Binder swaps against a Bacteroidales DUF4625 domain-containing protein

The target is a DUF4625 domain-containing protein from Bacteroidales.

Target sequence: MTKKGLFFTVLALTTGLLFSSCEKEDVLSKPVISGLEVGLNNSKIGYIGDDLHIEAEIVAEGLIDKIEVEIHPEGGDGKEITVIYTKHAGSRNATLHEHIDIPADAVPGEYHLHLTVTDKAGNSTTVEEHVELKVQVAEAL

Starting minibinder sequence: DEEDFEDDEYIVYAKDENGEEEKYKAKVVRPDDDTITVIFDKENTIFIIIIDPEDLDASFRINGKFYTITKLEKI

The predicted pose of the binder on its target:
Amino acid sequence: MTKKGLFFTVLALTTGLLFSSCEKEDVLSKPVISGLEVGLNNSKIGYIGDDLHIEAEIVAEGLIDKIEVEIHPEGGDGKEITVIYTKHAGSRNATLHEHIDIPADAVPGEYHLHLTVTDKAGNSTTVEEHVELKVQVAEAL
Amino acid sequence: DEEDFEDDEYIVYAKDENGEEEKYKAKVVRPDDDTITVIFDKENTIFIIIIDPEDLDASFRINGKFYTITKLEKI
């Protein structure tokens, strides 16, 4: 490393810190998630081969970067489902109102749903809910 | 590469943190003019990525490893 390299290294570290300070990571609140509703009428039920209703209100002082829904089996053999929404990126406020298709080969049983909102400062908030994936009678035909 | 996306099968190209590229067979659904839905299965996880067709910069994790979508190519 030359003397110029050392100065640029220090500047790069300072620039990195200033980048974080430009995001004002030290003063911005984490994303706030409220009113999480899972399943139609907050039933906490998803029917396999149909969709799962998800609704929440989001306030991110740091501006929304990514919204992620993760649906994990509670210990069964089911697959994990990860849903990623980017369409609200750059917004301070959003209403998430989505329907997540549940694959026809999903394993029935108990799952945990995690809704994570990450802002552009790298702060994140996660809320969770229980959800049951069930076989619907019409789908079984 | 911004083309009109159709409801069809695609190859999703994704680059990991080291710049190494992987590809996945995916289903693309176009529910409206403002979004596409990209659906693929990898390592016991079903990924459903709802993105702006004019800005494909979406990221996801597989076993803690970070990936970014770089291209969608119709089969």

Every structure and every effect on binding described here comes from a computer prediction, not from a measurement.

The first candidate is T35E, in a binder loop where the threonine makes no lasting contact with the target. If T35E is built into the binder, the target is predicted to find it a tighter partner, and this becomes the best design so far. The glutamate just reaches the target's K87. Attraction between opposite charges may help, although no salt bridge appears.

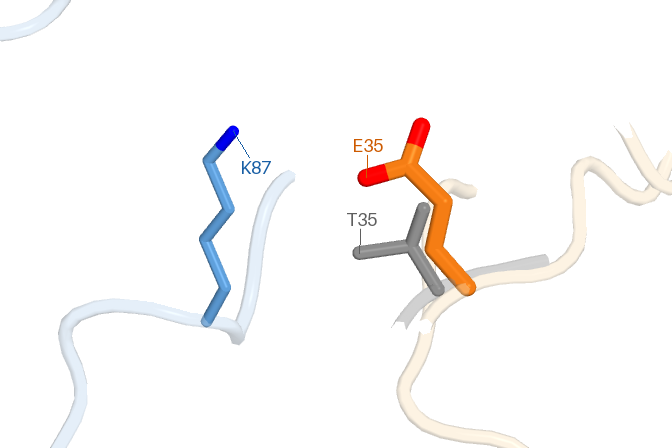
T35E near the target's K87, with the old side chain in gray, the new one in orange and the target in blue. Each close-up shows one of several predicted models, with close polar atoms joined by dashes; the discussion ignores those that don't recur across predictions.

The next candidate combines E35V, I51R and D57F. The binder's E35 grazes the target's K87, I51 on binder strand 4 grazes the target's T86, and D57 sits in a loop without a regular partner. This form is predicted to grip far less tightly and is dropped. No reliable bound arrangement emerges. Losing an acid and adding an arginine near the target's K87 could be unfavorable, but the swaps cannot be judged separately.

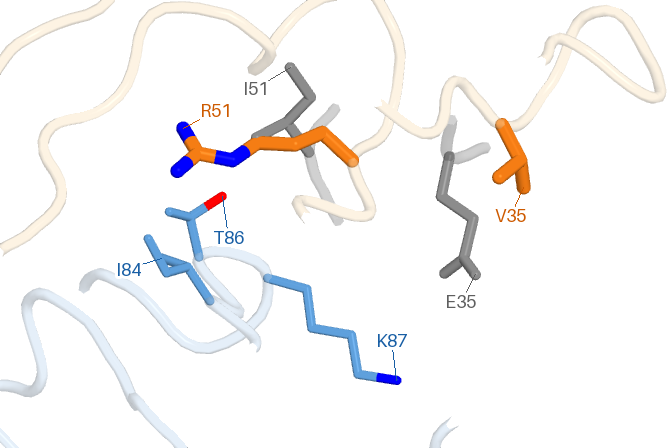
E35V and I51R with the target's I84, T86 and K87.

N44L, I48V and F60I come together. The binder's N44, in the loop before strand 4, rests against the target's K79 and forms a backbone hydrogen bond with E80. I48 pairs its backbone with the target's T82 and I84 while leaning on V83, and F60 on strand 5 brushes the target's K66 and I84. Predicted binding worsens sharply, and the set is discarded. The binder has no convincing placement, so the loss cannot be traced to one swap.

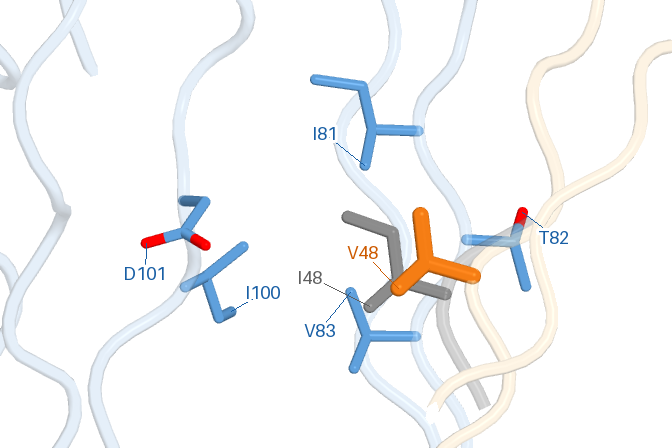
I48V with the target's I81, T82, V83, I100 and D101.

Another candidate carries N44Y, I48T and I50F. The binder's N44 and I48 hold the contacts just described, while I50, further along strand 4, pairs its backbone with the target's I84 and lies against Y85. In the prediction this mutant looks like a large step backward, and it is not kept. Its position on the target is uncertain. Adding two bulky rings and making a hydrophobic position polar may disturb the pairing between binder and target strands.

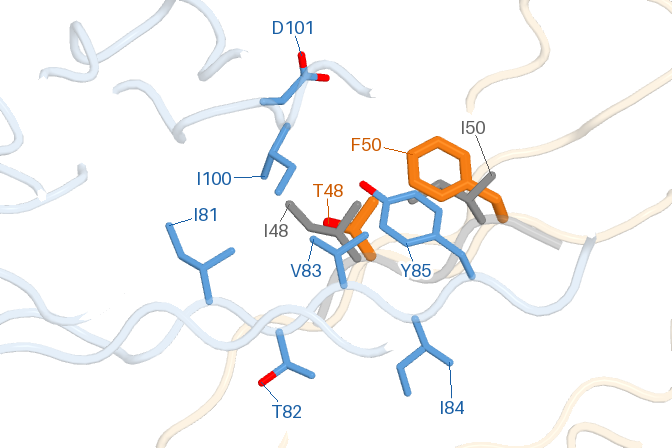
I50F and I48T with the target's I81 to Y85, I100 and D101.

E35N replaces the binder glutamate that grazes the target's K87 with a neutral amide. With this swap, the target is expected to find the binder a looser partner, so E35 stays. The asparagine still grazes K87, and the binder's R61 is no longer close to the like-charged K66 of the target. Since glutamate outperforms both threonine and asparagine, its charge or longer reach probably matters.

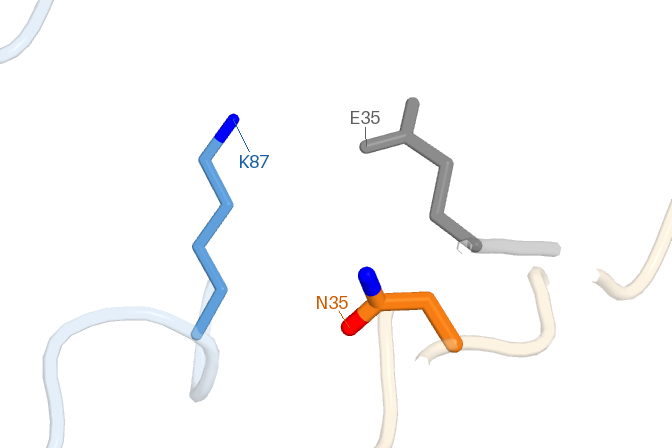
E35N beside the target's K87.

I51F puts an aromatic ring on binder strand 4, where the isoleucine only brushes the target's T86. The I51F form is predicted to grip less tightly, and I51 is retained. Phenylalanine makes the same faint contact, so the extra bulk adds no new partner. The contacts do not explain the decline.

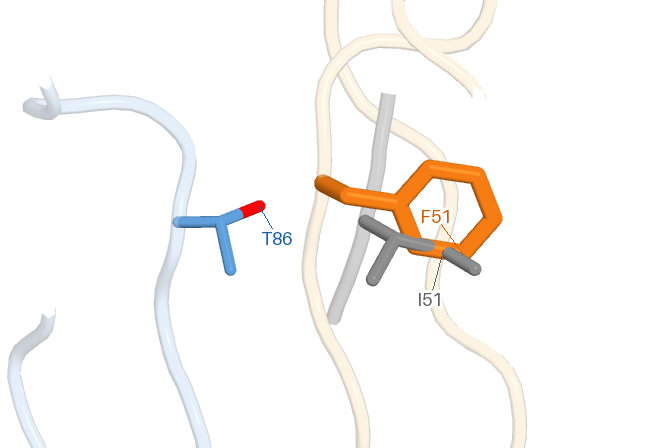
I51F beside the target's T86.

S59L changes a small polar residue on binder strand 5 that lightly contacts the target's K66 and I84. Computed binding worsens greatly, and the swap is set aside. No dependable complex is found. Leucine may be too large for this spot, or too hydrophobic beside the lysine's charged tip.

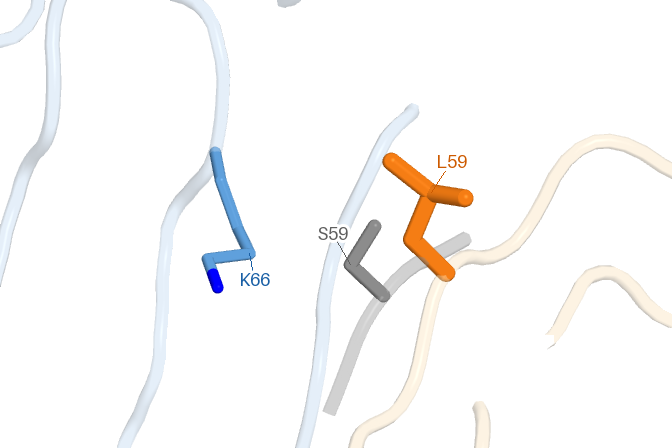
S59L near the target's K66.

I50E introduces an acid where the binder's isoleucine pairs with the backbone of the target's I84 and rests on Y85. The mutant looks like an improvement in the prediction and becomes the best design so far, alongside T35E. Glutamate keeps both contacts, and its backbone now hydrogen bonds to the target's T86. It lies near the target's E98, a like charge, while the binder's R61 is no longer near the target's K66. The gain may come from firmer bonding at this end of the strand, enough to outweigh any repulsion from E98.

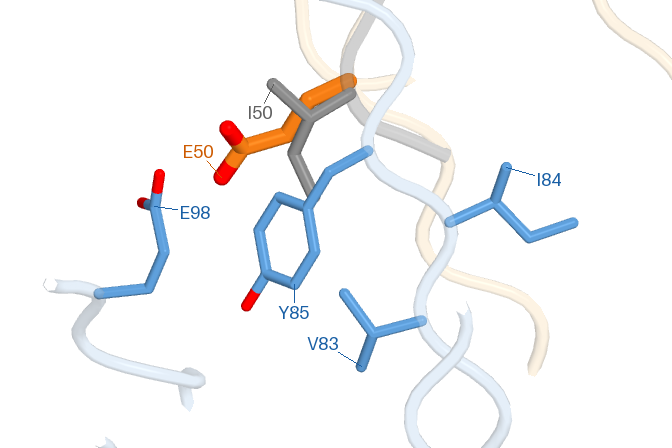
I50E with the target's V83, I84, Y85 and E98.

N44S shortens the binder loop residue that lies against the target's K79 and bonds to the backbone of E80. If this swap is made, the target is predicted to find the binder a far looser partner, so N44 remains. The complex cannot be modelled with confidence. Serine has the same backbone groups, which suggests that the asparagine side chain matters, through its contact with K79 or by shaping the loop.

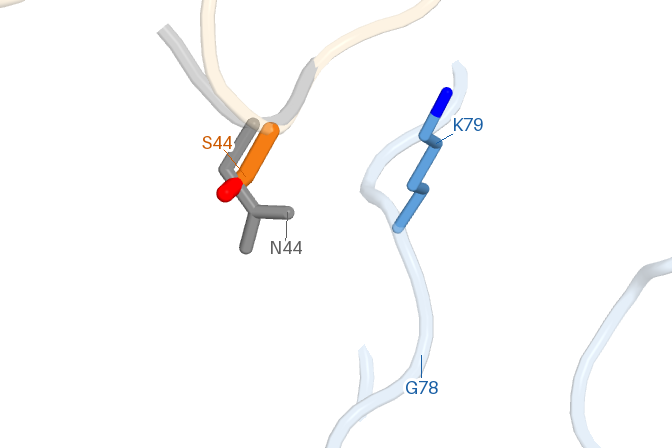
N44S with the target's G78 and K79.

N44H, F47W and I51F make up the next candidate. The binder's N44 meets the target's K79 and E80, F47 on strand 4 rests on T82, and I51 brushes T86. This form is expected to grip much less tightly and is not carried forward. Histidine only skims K79 and E80, without the backbone hydrogen bond. The new W47 and F51 keep the old contacts, and the binder's E35 settles against the target's K87. The lost bond is a plausible cause, though I51F is also unfavorable alone on an earlier design.

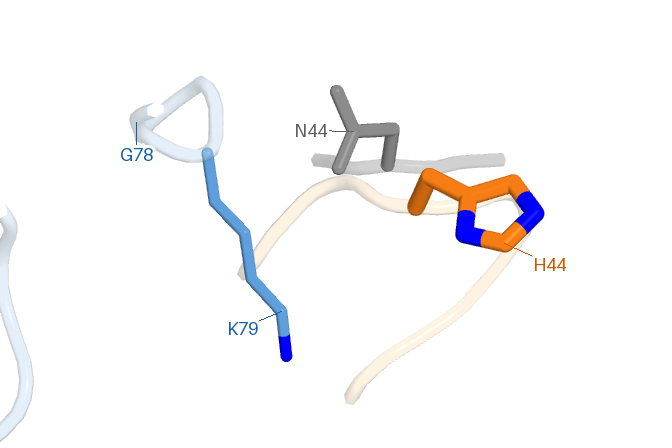
N44H with the target's G78 and K79.

I48A trims the residue in the middle of binder strand 4 that pairs with the target's T82 and I84 and leans on V83. Predicted binding worsens, and isoleucine stays. Alanine keeps the backbone bonds and still meets V83. Elsewhere, the binder's E35 rests on the target's K87, and E50 hydrogen bonds to the backbone of T86 and K87. These additions do not make up for the swap, probably because a methyl group buries much less hydrophobic surface than isoleucine.

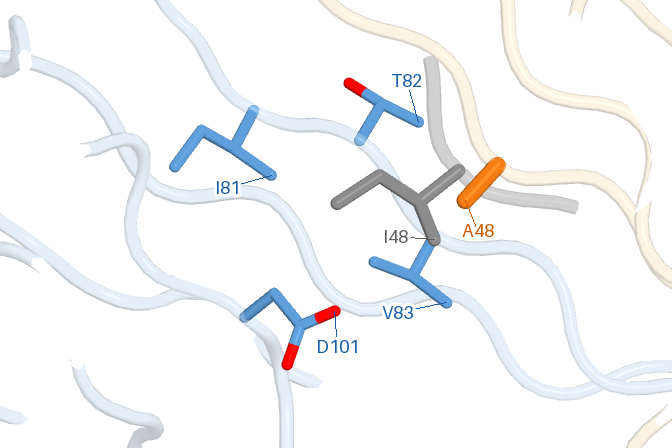
I48A with the target's I81, T82, V83 and D101.

N44D exchanges amide for acid at the binder position touching the target's K79 and E80. By prediction the mutant looks like a large step backward, and it is dropped. The backbone bond to E80 survives, but the contact with K79 disappears despite the opposite charges. As neither serine nor the similarly shaped aspartate can stand in, this position appears to need the neutral amide itself.

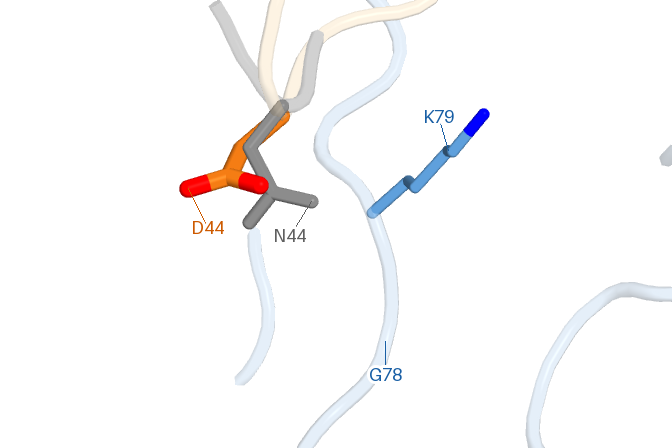
N44D with the target's G78 and K79.

I49R places a long, charged side chain on binder strand 4, where isoleucine lies against the target's I84. With I49R in the binder, the target is expected to find it a far looser partner, and the best design so far is unchanged. No trustworthy bound structure results. The likely cost is breaking up a hydrophobic pairing between two isoleucines and setting a charge in its place.

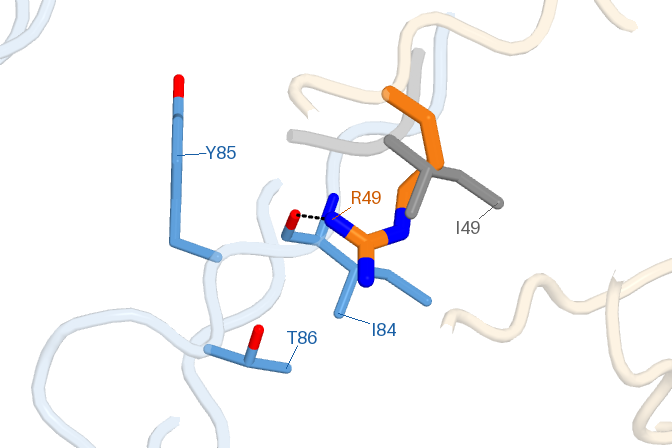
I49R with the target's I84, Y85 and T86.

D52S removes an acid from the binder loop just after strand 4, where it has no consistent contact with the target. The D52S form is predicted to grip more tightly and becomes the best design so far. Serine makes faint contact with the target's T86. A small neutral residue may let the end of the strand sit closer, although so light a contact is thin evidence.

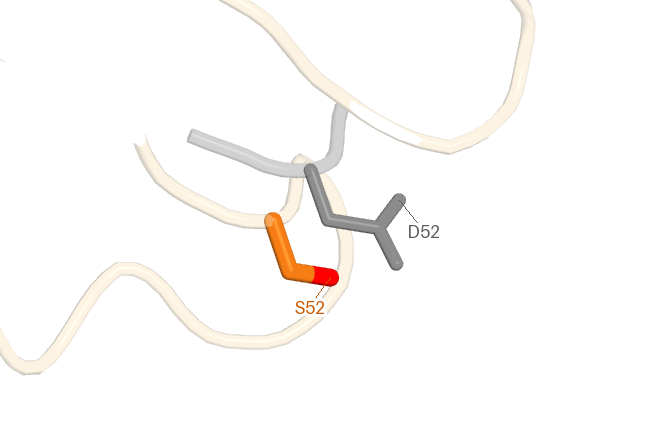
D52S, with no target residue close enough to be drawn.

E35N, D41A and S52N are tried together. The binder's E35 grazes the target's K87, D41 on strand 3 forms a salt bridge with K79, and S52 brushes T86. Modelled binding worsens by a wide margin, and all three are discarded. None of the new residues keeps a regular contact, and the binder's E50 loses its backbone pairing with the target's T86. The interface seems to loosen at both ends. E35N is unfavorable alone on an earlier design, but the share due to the lost salt bridge is unknown.

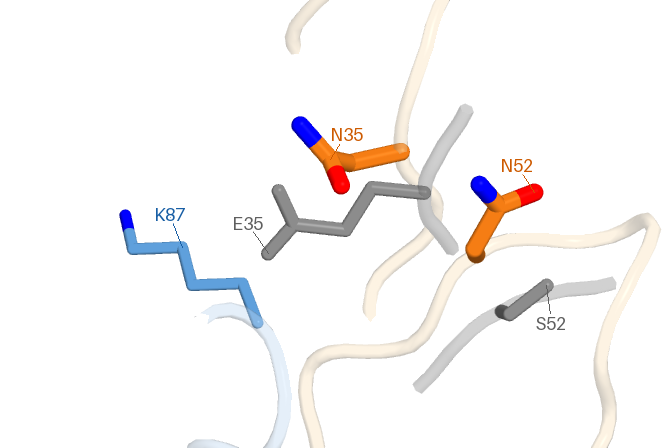
E35N and S52N with the target's K87.

K42A removes a lysine from binder strand 3 that has no lasting contact with the target. The mutant looks like a predicted improvement and takes over as the best design so far. Alanine has no such contact either, so direct interactions do not explain the gain. One possibility is that less positive charge next to the binder's D41 eases the approach of the target's K79.

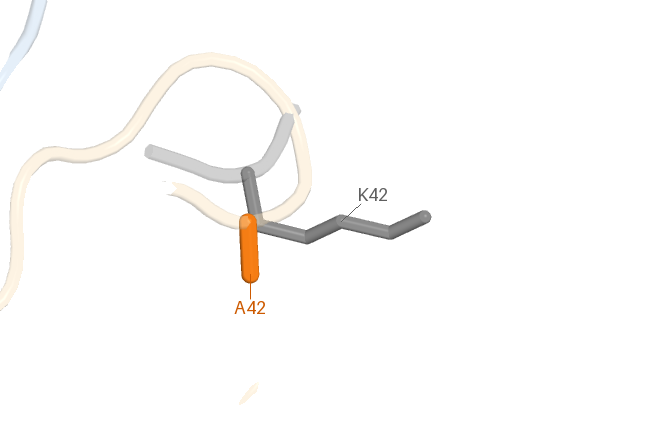
K42A, with no target residue close enough to be drawn.

D41E lengthens the binder acid that forms the salt bridge with the target's K79. If D41E is added, the target is predicted to find the binder an essentially unchanged partner, so the best design so far keeps D41. Glutamate preserves the bridge and also lies against the lysine. Either acid seems able to supply the charge, and the added contact brings no clear benefit.

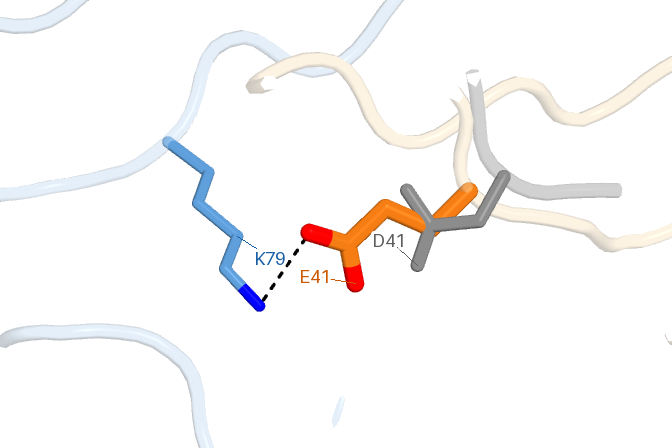
D41E with the target's K79.

V12M, D41E and S59T form the next candidate. The binder's V12 on strand 1 has no regular target contact, D41 bridges to the target's K79, and S59 lightly meets K66 and I84. This form is expected to grip more tightly, and it becomes the best design so far with all three swaps. M12 makes no lasting contact, E41 again bridges to K79 and rests against it, and the backbone of T59 hydrogen bonds to K66. Threonine suits strands and remains small and polar, unlike leucine. D41E alone changes little, but the gain could come from S59T, V12M or the combination.

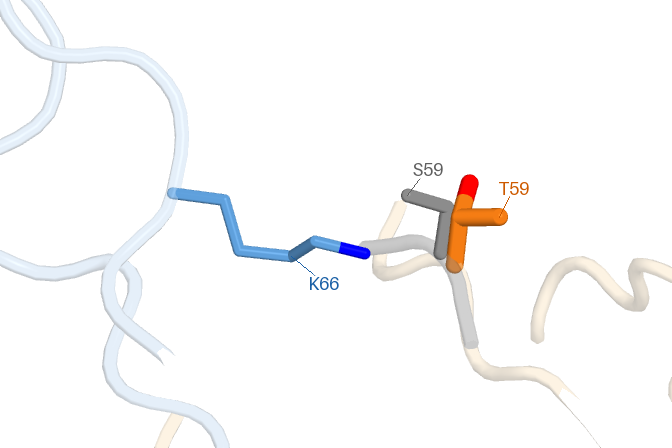
S59T with the target's K66.

I11T makes a residue on binder strand 1 more polar, at a position without a consistent target contact. Predicted binding holds at about the same level, and the swap is not adopted. Threonine makes no regular contact either, which fits a position that contributes little to the interface.

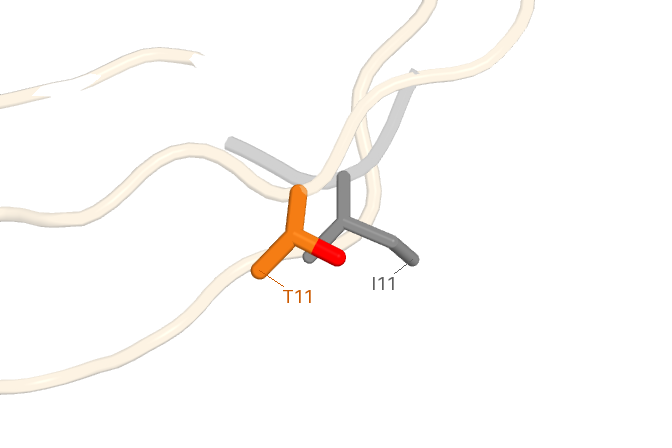
I11T, with no target residue close enough to be drawn.

The best design overall carries V12M, T35E, D41E, K42A, I50E, D52S and S59T. It is predicted to bind far better than the starting design, and its interface is modelled with confidence.

Final binder sequence: DEEDFEDDEYIMYAKDENGEEEKYKAKVVRPDDDEITVIFEAENTIFIIEISPEDLDATFRINGKFYTITKLEKI

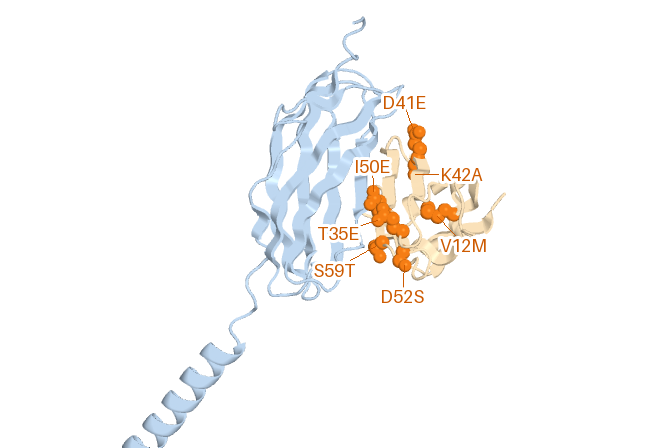
The whole final complex, with the target in pale blue, the binder in pale orange and the side chains that differ from the start as orange spheres.

The predictions favor a binder that lays a strand alongside the target's E80 to T86, with backbone hydrogen bonds from binder positions 44, 46, 48 and 50. The middle of this strand is best kept hydrophobic. In the final design, I46 meets the target's K79 and P103, F47 meets T82, I48 meets V83 and I49 meets I84. Glutamate is favored over isoleucine at binder position 50, against the target's Y85, and isoleucine over phenylalanine at 51, against T86.

Around that strand, the predictions favor asparagine at binder position 44, either acid at 41 facing the target's K79, and glutamate at 35 toward its K87. Small residues do well at binder positions 42 and 52. On strand 5, a small polar residue suits position 59 near the target's K66, and R61 forms a salt bridge with the target's E70 in the final model. The swaps to avoid, on these predictions, are replacing the binder's N44, shrinking I48 to alanine, putting arginine at 49, leucine at 59 or phenylalanine at 51, and exchanging E35 for asparagine.